Side-chain replacements in a minibinder against a fish interleukin

The binder covers a largely helical surface of an interleukin from Cyprinodontoidei, where exposed methionine, leucine and phenylalanine side chains lie beside several glutamates. All structures and effects on binding described here are estimates from a predictive model, and none has been measured.

Target sequence: MIQEFMTALQVIHLQLRLPRDQRAKSDLFQSTWKLCCRDSHKTQVWLCFFTLSLLTSCVSATKIDVQDLQTCLQKDLKGAIEKSNAKLYAPKTEDMTDSCQQKVLFCYMLELMMVFEEEDTEPSKTQCIFNFNRTLLPEKNCPACEIYSLENSKVFYNRLLNILQKINAM

Starting binder, 66 residues: MLSLKELIKKIQENPEYGEELKEQFDDEGKEYFNIFLDIVKSKISEEDKLEHAERIVSFMEKVLSQ

Predicted complex (target, then binder):
């Protein structure tokens, strides 16, 4: 019982500890902190504006950044995605509420990352997907990805583009 | 080694067990393991749960082996 449990944990744990890409999150925090701490006399005023700006910037960054993702998908990845024979959870534009946009995008990015690993897609072509996923802060009070309809890869791709077009239009 | 089907059943019977397992991963691993837990808790058929759980576990294995 405990031995079997520890063995499963060791296998999963080893498989997940190798990635070193958490530095981008640390670097962003460090940069933000340096701005706050450079001028002590202005710190109180800057803290008020800074906290308000951080909240606003997080929301704005989510809505603004899908242009590069859409370009990457259309230029390099359409063929690789449409070759997949997997059934993929594909939220529709009407399934995406304003408060759950990042969770919906996360569901799409997760399916894409799994497809690329399943199909051994060239890592140089898929980097935009992994990088975009790292910028997401999926909302906790949103539906789980598996409640959405399972679709073939062509429907999935088309719906993803519709999602991105809606986000670009606000 | 515990089978994936047995792991799913254990977590369904005791959700705290799933949360204890999650705490042994780093931040990235916790994110993927949360997806696995969402599949386990979902209302889809047990056959669909197993299929999608296998996909996420296989993905997790491949990320570490590369």
């Amino acid at each position: 019982m405990i031995q079997e449990f520890m063995t499963a944990l060791q296998v999963i744990h080893l498989q997940l500890r190798l990635p070193r890409d958490q530095r981008a999150k640390s670097d962003l925090f460090q940069s933000t902190w340096k701005l706050c701490c450079r001028d002590s006399h202005k710190t109180q005023v800057w803290l008020c504006f800074f906290t308000l700006s951080l909240l606003t910037s997080c929301v704005s960054a989510t809505k603004i950044d899908v242009q590069d993702l859409q370009t990457c998908l259309q230029k390099d990845l359409k063929g690789a995605i449409e070759k997949s024979n997997a059934k993929l959870y594909a939220p529709k534009t009407e399934d995406m509420t304003d408060s759950c946009q990042q969770k919906v995008l996360f569901c799409y990015m997760l399916e894409l990352m799994m497809v690329f690993e399943e199909e051994d897609t060239e890592p140089s072509k898929t980097q935009c997907i992994f990088n975009f996923n790292r910028t997401l802060l999926p909302e906790k009070n949103c539906p789980a990805c598996e409640i959405y309809s399972l679709e073939n890869s062509k429907v999935f791709y088309n719906r993803l583009l519709n999602i991105l077009q809606k986000i670009n239009a606000m | 080694m515990l089978s994936l089907k047995e792991l799913i059943k254990k977590i369904q019977e005791n959700p705290e067990y799933g949360e204890e397992l999650k705490e042994q991963f780093d931040d990235e691993g916790k994110e993927y393991f949360n997806i696995f837990l969402d599949i386990v808790k979902s209302k889809i058929s047990e056959e669909d749960k197993l299929e999608h759980a296998e996909r996420i576990v296989s993905f997790m294995e491949k990320v570490l082996s590369q």

Every replacement is made in the binder, and each variant is compared with the working design, the best one up to that point.

The first variant combines His52Arg and Ile56Leu in the binder's fourth helix, where His52 rests against target Tyr89 and Leu150, and Ile56 against target Met114. The predicted effect is that binding gets much stronger, and both replacements are carried forward. In a shifted pose, Arg52 keeps the Tyr89 contact and forms salt bridges with target Glu111 and Glu146, while Leu56 only grazes Met114. Charge pairing plausibly explains the gain, though this variant does not separate the two replacements.

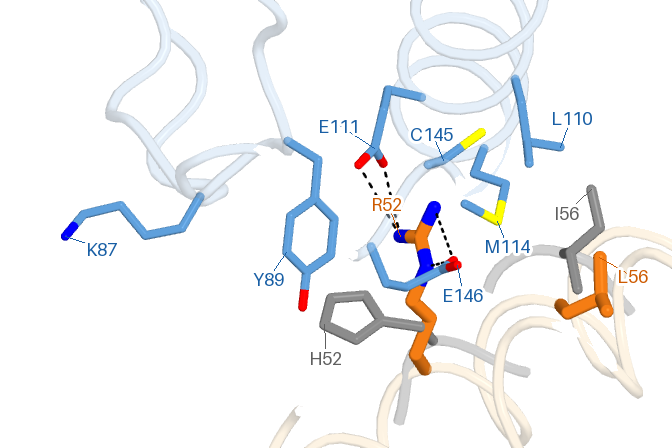
His52Arg and Ile56Leu, with old side chains in gray, new ones in orange, and target residues including Tyr89, Glu111, Met114 and Glu146 in blue. Throughout, dashed lines are the polar contacts of just the one model drawn; the text counts only contacts that most of the models share.

Arg52Lys and Leu56Met then alter that bridging arginine and the leucine near target Met114. The predicted outcome is a large decline. The binder shifts, and Lys52 retains target Tyr89 and Glu111 but loses Glu146, while Met56 remains marginal. Lysine's single amine may be unable to span two carboxylates as arginine's broad guanidinium group does.

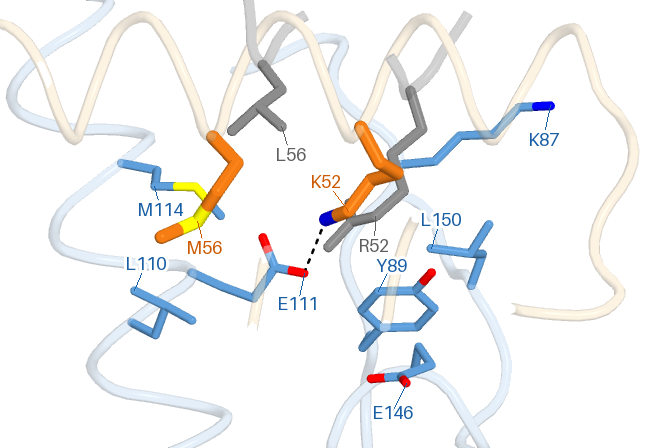
Arg52Lys and Leu56Met beside target Tyr89, Glu111, Met114 and Glu146.

Ser3Val and Phe25Met change two loop residues: Ser3 brushes target Met1, and Phe25 lies against target Met6, Leu9 and Gln10. This variant is predicted to bind about as tightly as the working design, which stays in place. As the pose moves, Val3 has no steady partner and Met25 meets target His13, suggesting an adaptable loop.

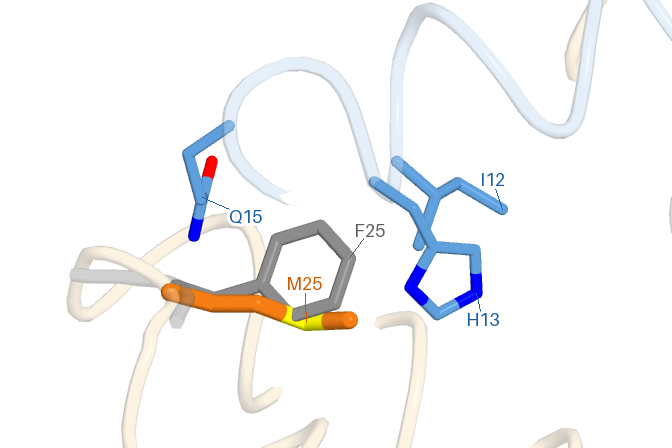
Phe25Met near target Ile12, His13 and Gln15, with the old binder overlaid on the new pose.

Ile35Ala shortens a side chain in the third helix that contacts target Phe106. It is expected to strengthen binding greatly and joins the working design. Ala35 still touches Phe106, and a shift settles binder Leu56 against target Met114, although binder Phe33 and Phe36 lose contact with target Phe5. The smaller side chain may let the helices seat more snugly.

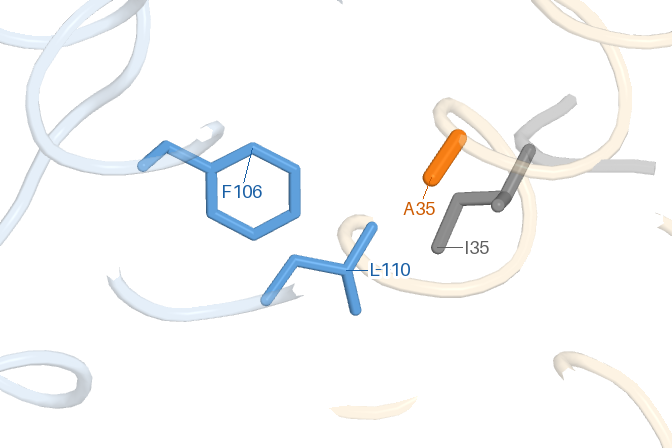
Ile35Ala beside target Phe106 and Leu110.

Ser65Ala removes a hydroxyl from a fourth-helix residue touching target Ile12. Binding is predicted to be neither stronger nor weaker, and the replacement is not kept. Ala65 has no lasting contact, so the serine probably contributes little.

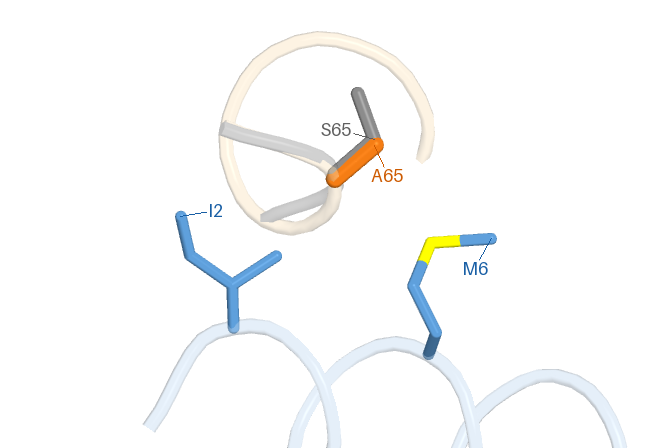
Ser65Ala with target Ile2 and Met6, the old binder overlaid on the new pose.

Leu2Tyr changes a loop residue that skims target Ile2 and Gln3. The computed outcome is essentially no change, and leucine stays. After a shift in pose, Tyr2 merely brushes target Ala8, apparently finding no pocket for its ring.

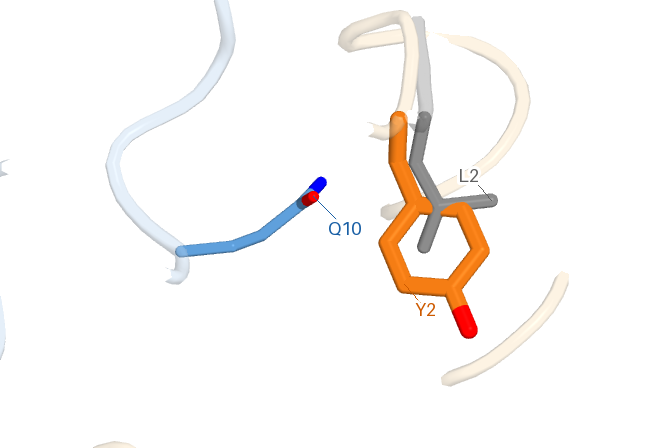
Leu2Tyr with target Gln10, the old binder overlaid on the new pose.

Ile44Phe and Gln66Phe replace loop residues that lie against target Glu146 and lightly touch target Leu16, respectively. The variant is predicted to bind far less tightly. Phe44 meets target Ile147, and Phe66 grazes target Leu35 and Leu47. The displaced binder gains backbone hydrogen bonds, but its Ala35 leaves target Phe106, and its Asp38 and Arg52 lose salt bridges to target Lys103 and Glu111. These losses probably outweigh the gains.

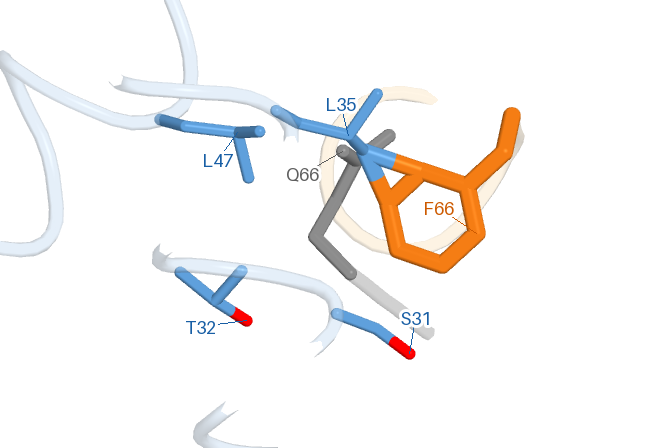
Gln66Phe near target Leu35 and Leu47, with the old binder overlaid on the new pose.

Leu2Ile moves the branch point of the side chain near target Ile2 and Gln3. It is expected to leave binding unchanged and is not adopted. The new isoleucine has no steady contact, consistent with a peripheral position.

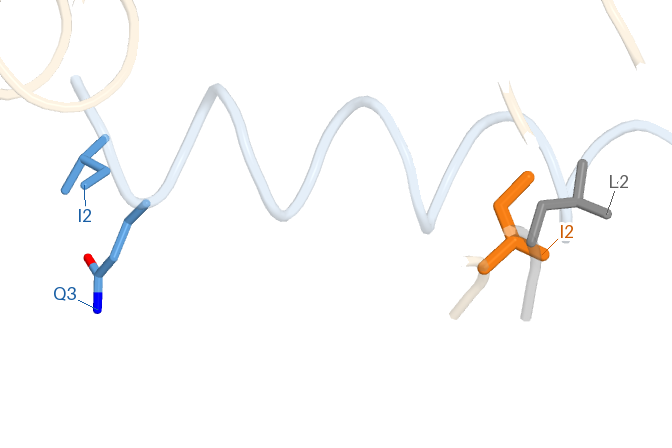
Leu2Ile beside target Ile2 and Gln3.

Met1Leu comes with Arg55Trp. Binder Met1 brushes target Met1 and Gln3, while Arg55, in the fourth helix, lies across target Met114 and pairs with Glu118. The predicted effect is that binding gets much weaker. The variant cannot be placed reliably on the target, so its contacts are unknown, but trading a salt bridge for a bulky ring is a plausible cause.

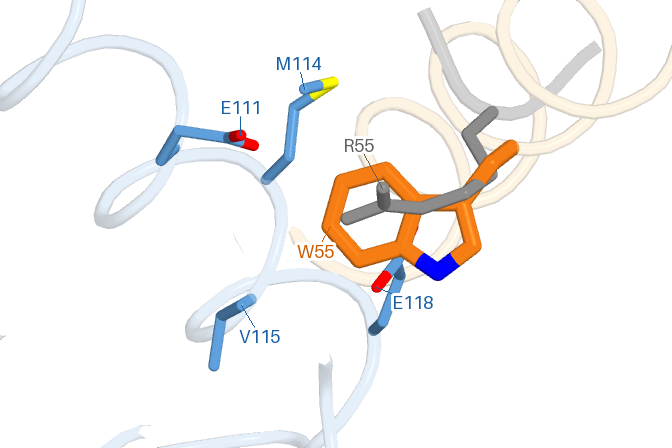
Arg55Trp overlaid on the earlier pose, near target Glu111, Met114 and Glu118.

Ile39Val trims a third-helix residue at the edge of target Glu146. The predicted outcome is no appreciable change, and isoleucine remains. Val39 makes the same glancing contact, so the lost carbon seems unimportant.

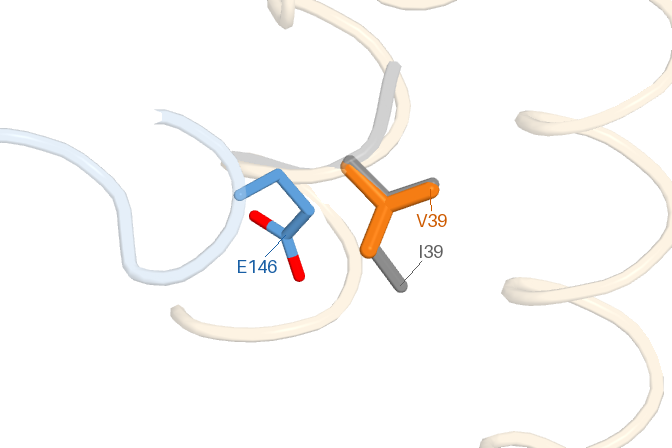
Ile39Val beside target Glu146.

Glu31Tyr and Ile39Leu both fall in the third helix, where Glu31 skims target Phe106 and Pro138, and Ile39 skims target Glu146. Modelled binding is about as tight as before, and neither is kept. Tyr31 lies against Phe106 and Pro138 and hydrogen-bonds to target Asn133, while Leu39 meets Glu146 more fully. The contacts do not explain why no gain follows.

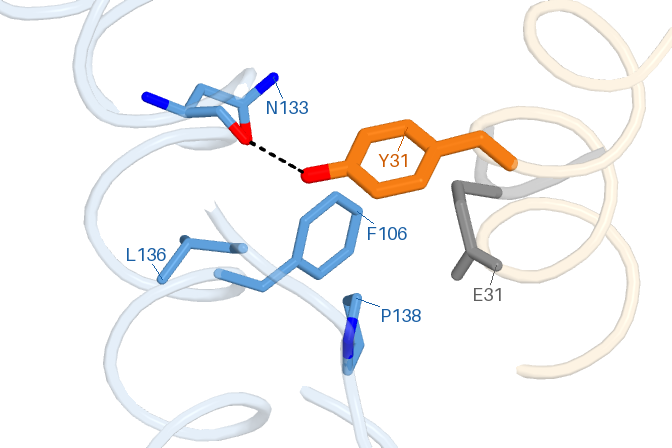
Glu31Tyr among target Phe106, Asn133 and Pro138.

Phe25Tyr and Ala35Glu alter residues that contact target Leu9 and Phe106, respectively. Together they are expected to weaken binding. Tyr25 only grazes target Ile12 and Arg17, while Glu35 meets target Phe106 and Leu110 and approaches Glu146. A carboxylate beside nonpolar groups and a like charge is probably unfavorable, though the lost Leu9 contact may also matter.

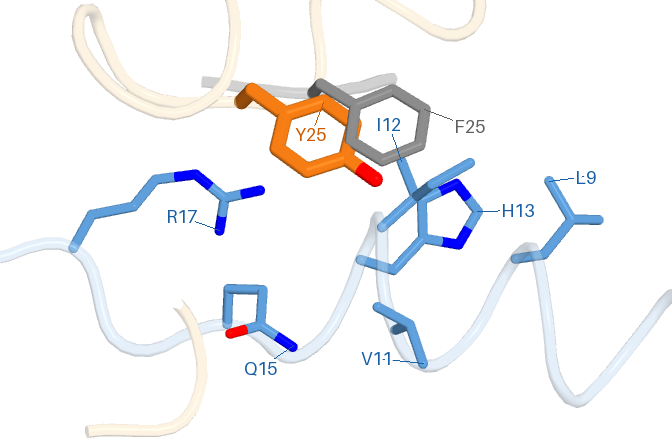
Phe25Tyr near target Leu9, Ile12 and Arg17.

Glu61Gln neutralizes a fourth-helix residue resting on target Phe5. The expected effect on binding is negligible, and the working design stands. The pose shifts and Gln61 brushes target Ile12, so the charge here appears dispensable.

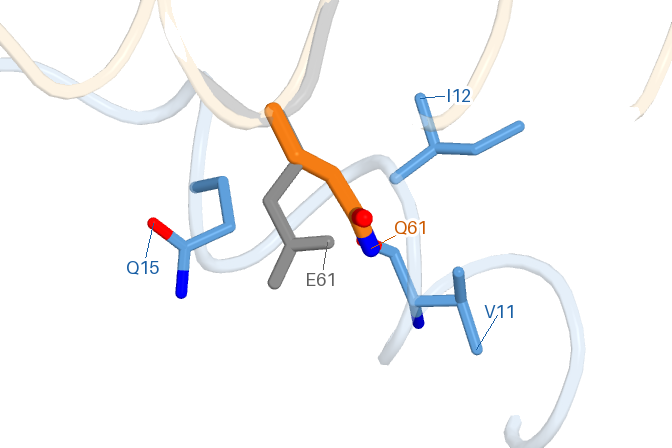
Glu61Gln near target Val11, Ile12 and Gln15, with the old binder overlaid on the new pose.

Asp26Asn and Glu61Ser change a loop residue touching target His13 and the glutamate on target Phe5. The computed outcome is little or no change, and neither is retained. Asn26 meets target Leu16, Ser61 keeps only faint contacts, and binder Glu28 gains a salt bridge with target Arg134. Small gains and losses may cancel.

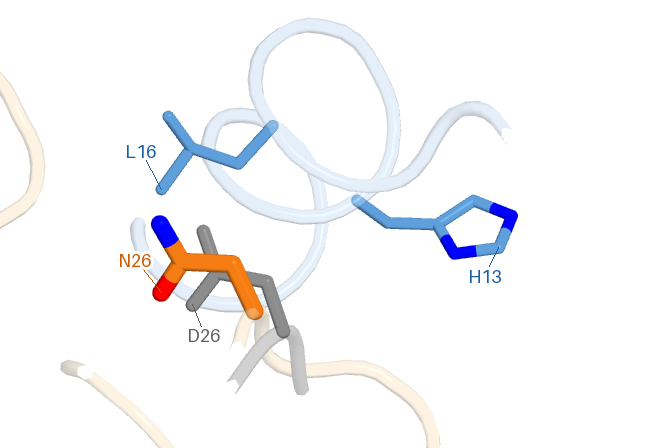
Asp26Asn beside target His13 and Leu16.

Glu28Tyr accompanies Phe59Trp. Glu28, in the third helix, grazes target Arg134, while Phe59, in the fourth, nestles among target Met113, Met114, Glu117 and Phe130. The variant is predicted to bind far less tightly. Tyr28 stays peripheral, and Trp59 keeps Met113 and Phe130 but loses Met114 and Glu117. The larger indole may fit this patch poorly, although its effect is not isolated.

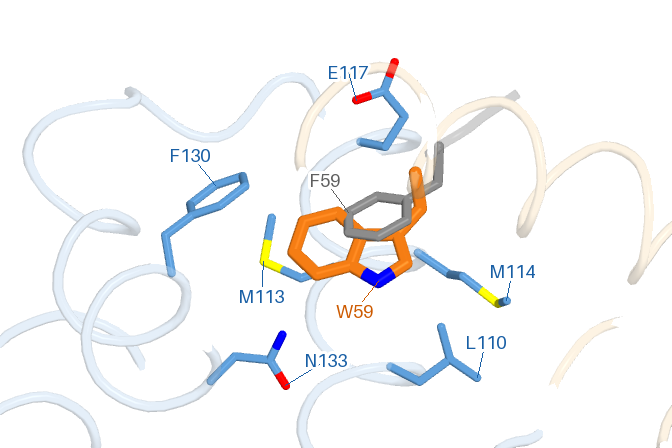
Phe59Trp among target Met113, Met114, Glu117 and Phe130.

Arg52His restores the starting residue in place of the arginine that bridges target Glu111 and Glu146. It is expected to weaken binding. His52 still touches target Tyr89, but hydrogen bonds replace the salt bridges to both glutamates. Because histidine is mostly neutral, this single replacement supports the inference that arginine's charge and reach matter here.

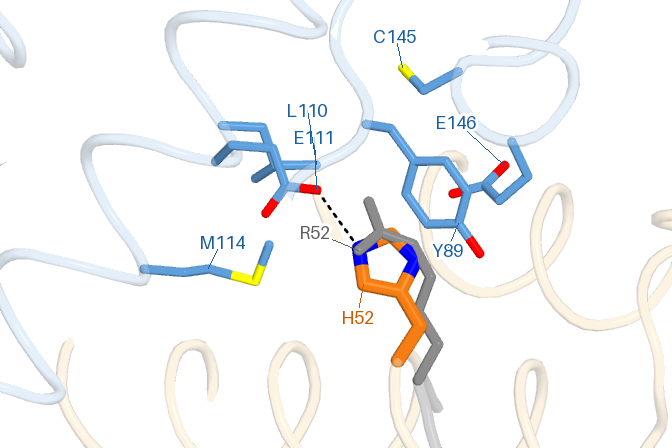
Arg52His beside target Tyr89, Glu111 and Glu146.

Ile39Phe and Arg55Leu replace the isoleucine bordering target Glu146 and the arginine that engages target Met114 and Glu118. The computed effect is that binding gets much weaker. No dependable bound arrangement emerges, leaving the cause uncertain. Leucine cannot form the Glu118 salt bridge, but the bulk of Phe39 could also interfere.

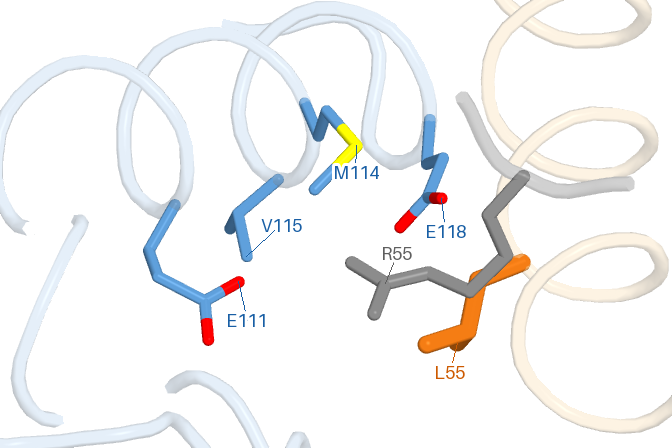
Arg55Leu overlaid on the earlier pose, near target Glu111, Met114 and Glu118.

Ser42Tyr and Leu64Val alter a loop serine that skims target Glu146 and a fourth-helix leucine that skims target Ile12 and Leu16. The predicted outcome is a large decline. The binder's placement becomes uncertain, which such light contacts do not explain. Tyrosine might crowd the interface, or valine might destabilize the helix.

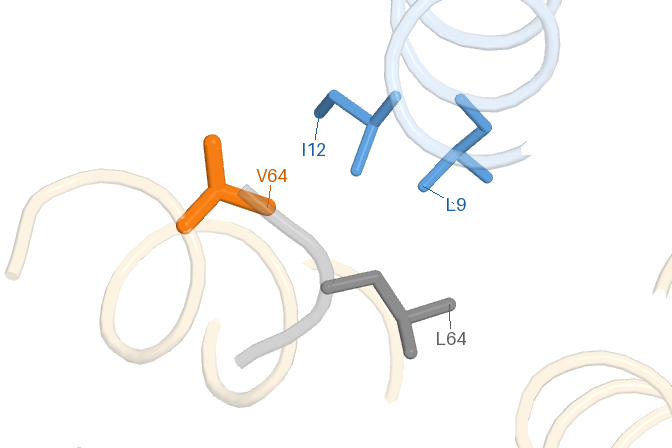
Leu64Val overlaid on the earlier pose, near target Leu9 and Ile12.

The best design overall carries Ile35Ala, His52Arg and Ile56Leu. Its interface is modelled with confidence, and it is predicted to bind far better than the starting binder.

Final sequence: MLSLKELIKKIQENPEYGEELKEQFDDEGKEYFNAFLDIVKSKISEEDKLERAERLVSFMEKVLSQ

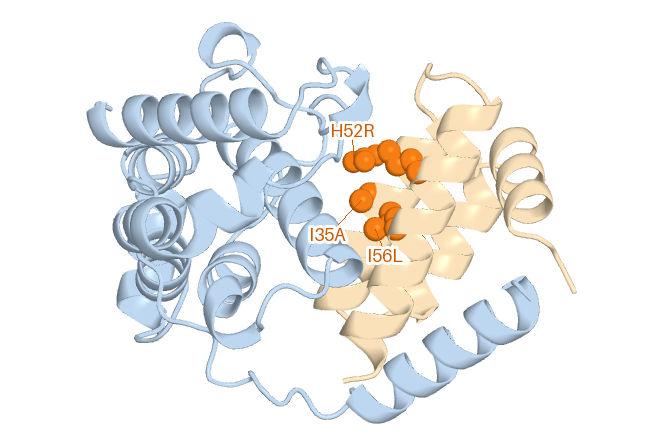
The final complex, with the target in pale blue, the binder in pale orange, and side chains that differ from the start as orange spheres.

The predictions favor a binder that meets this target's glutamates with arginines and fits closely over its nonpolar patch. The clearest preferences, each tested alone, are arginine at binder position 52, bridging target Glu111 and Glu146, and a small alanine at position 35 against target Phe106. Paired replacements also suggest keeping binder Arg55 for target Glu118 and binder Phe59 for the patch around target Met113 and Met114. Binder Leu56 on target Met114 and binder Asp38 on target Lys103 add to this interface, though their separate contributions are untested.

The predictions disfavor lysine or histidine at binder position 52, isoleucine or glutamate at 35, uncharged residues at 55 and tryptophan at 59, with the caveat that most of these came with a second replacement. They also disfavor Ile44Phe with Gln66Phe, and Ser42Tyr with Leu64Val. Modest changes at peripheral binder positions such as 2, 39, 61 and 65 make little computed difference, and extra contacts do not by themselves bring stronger predicted binding.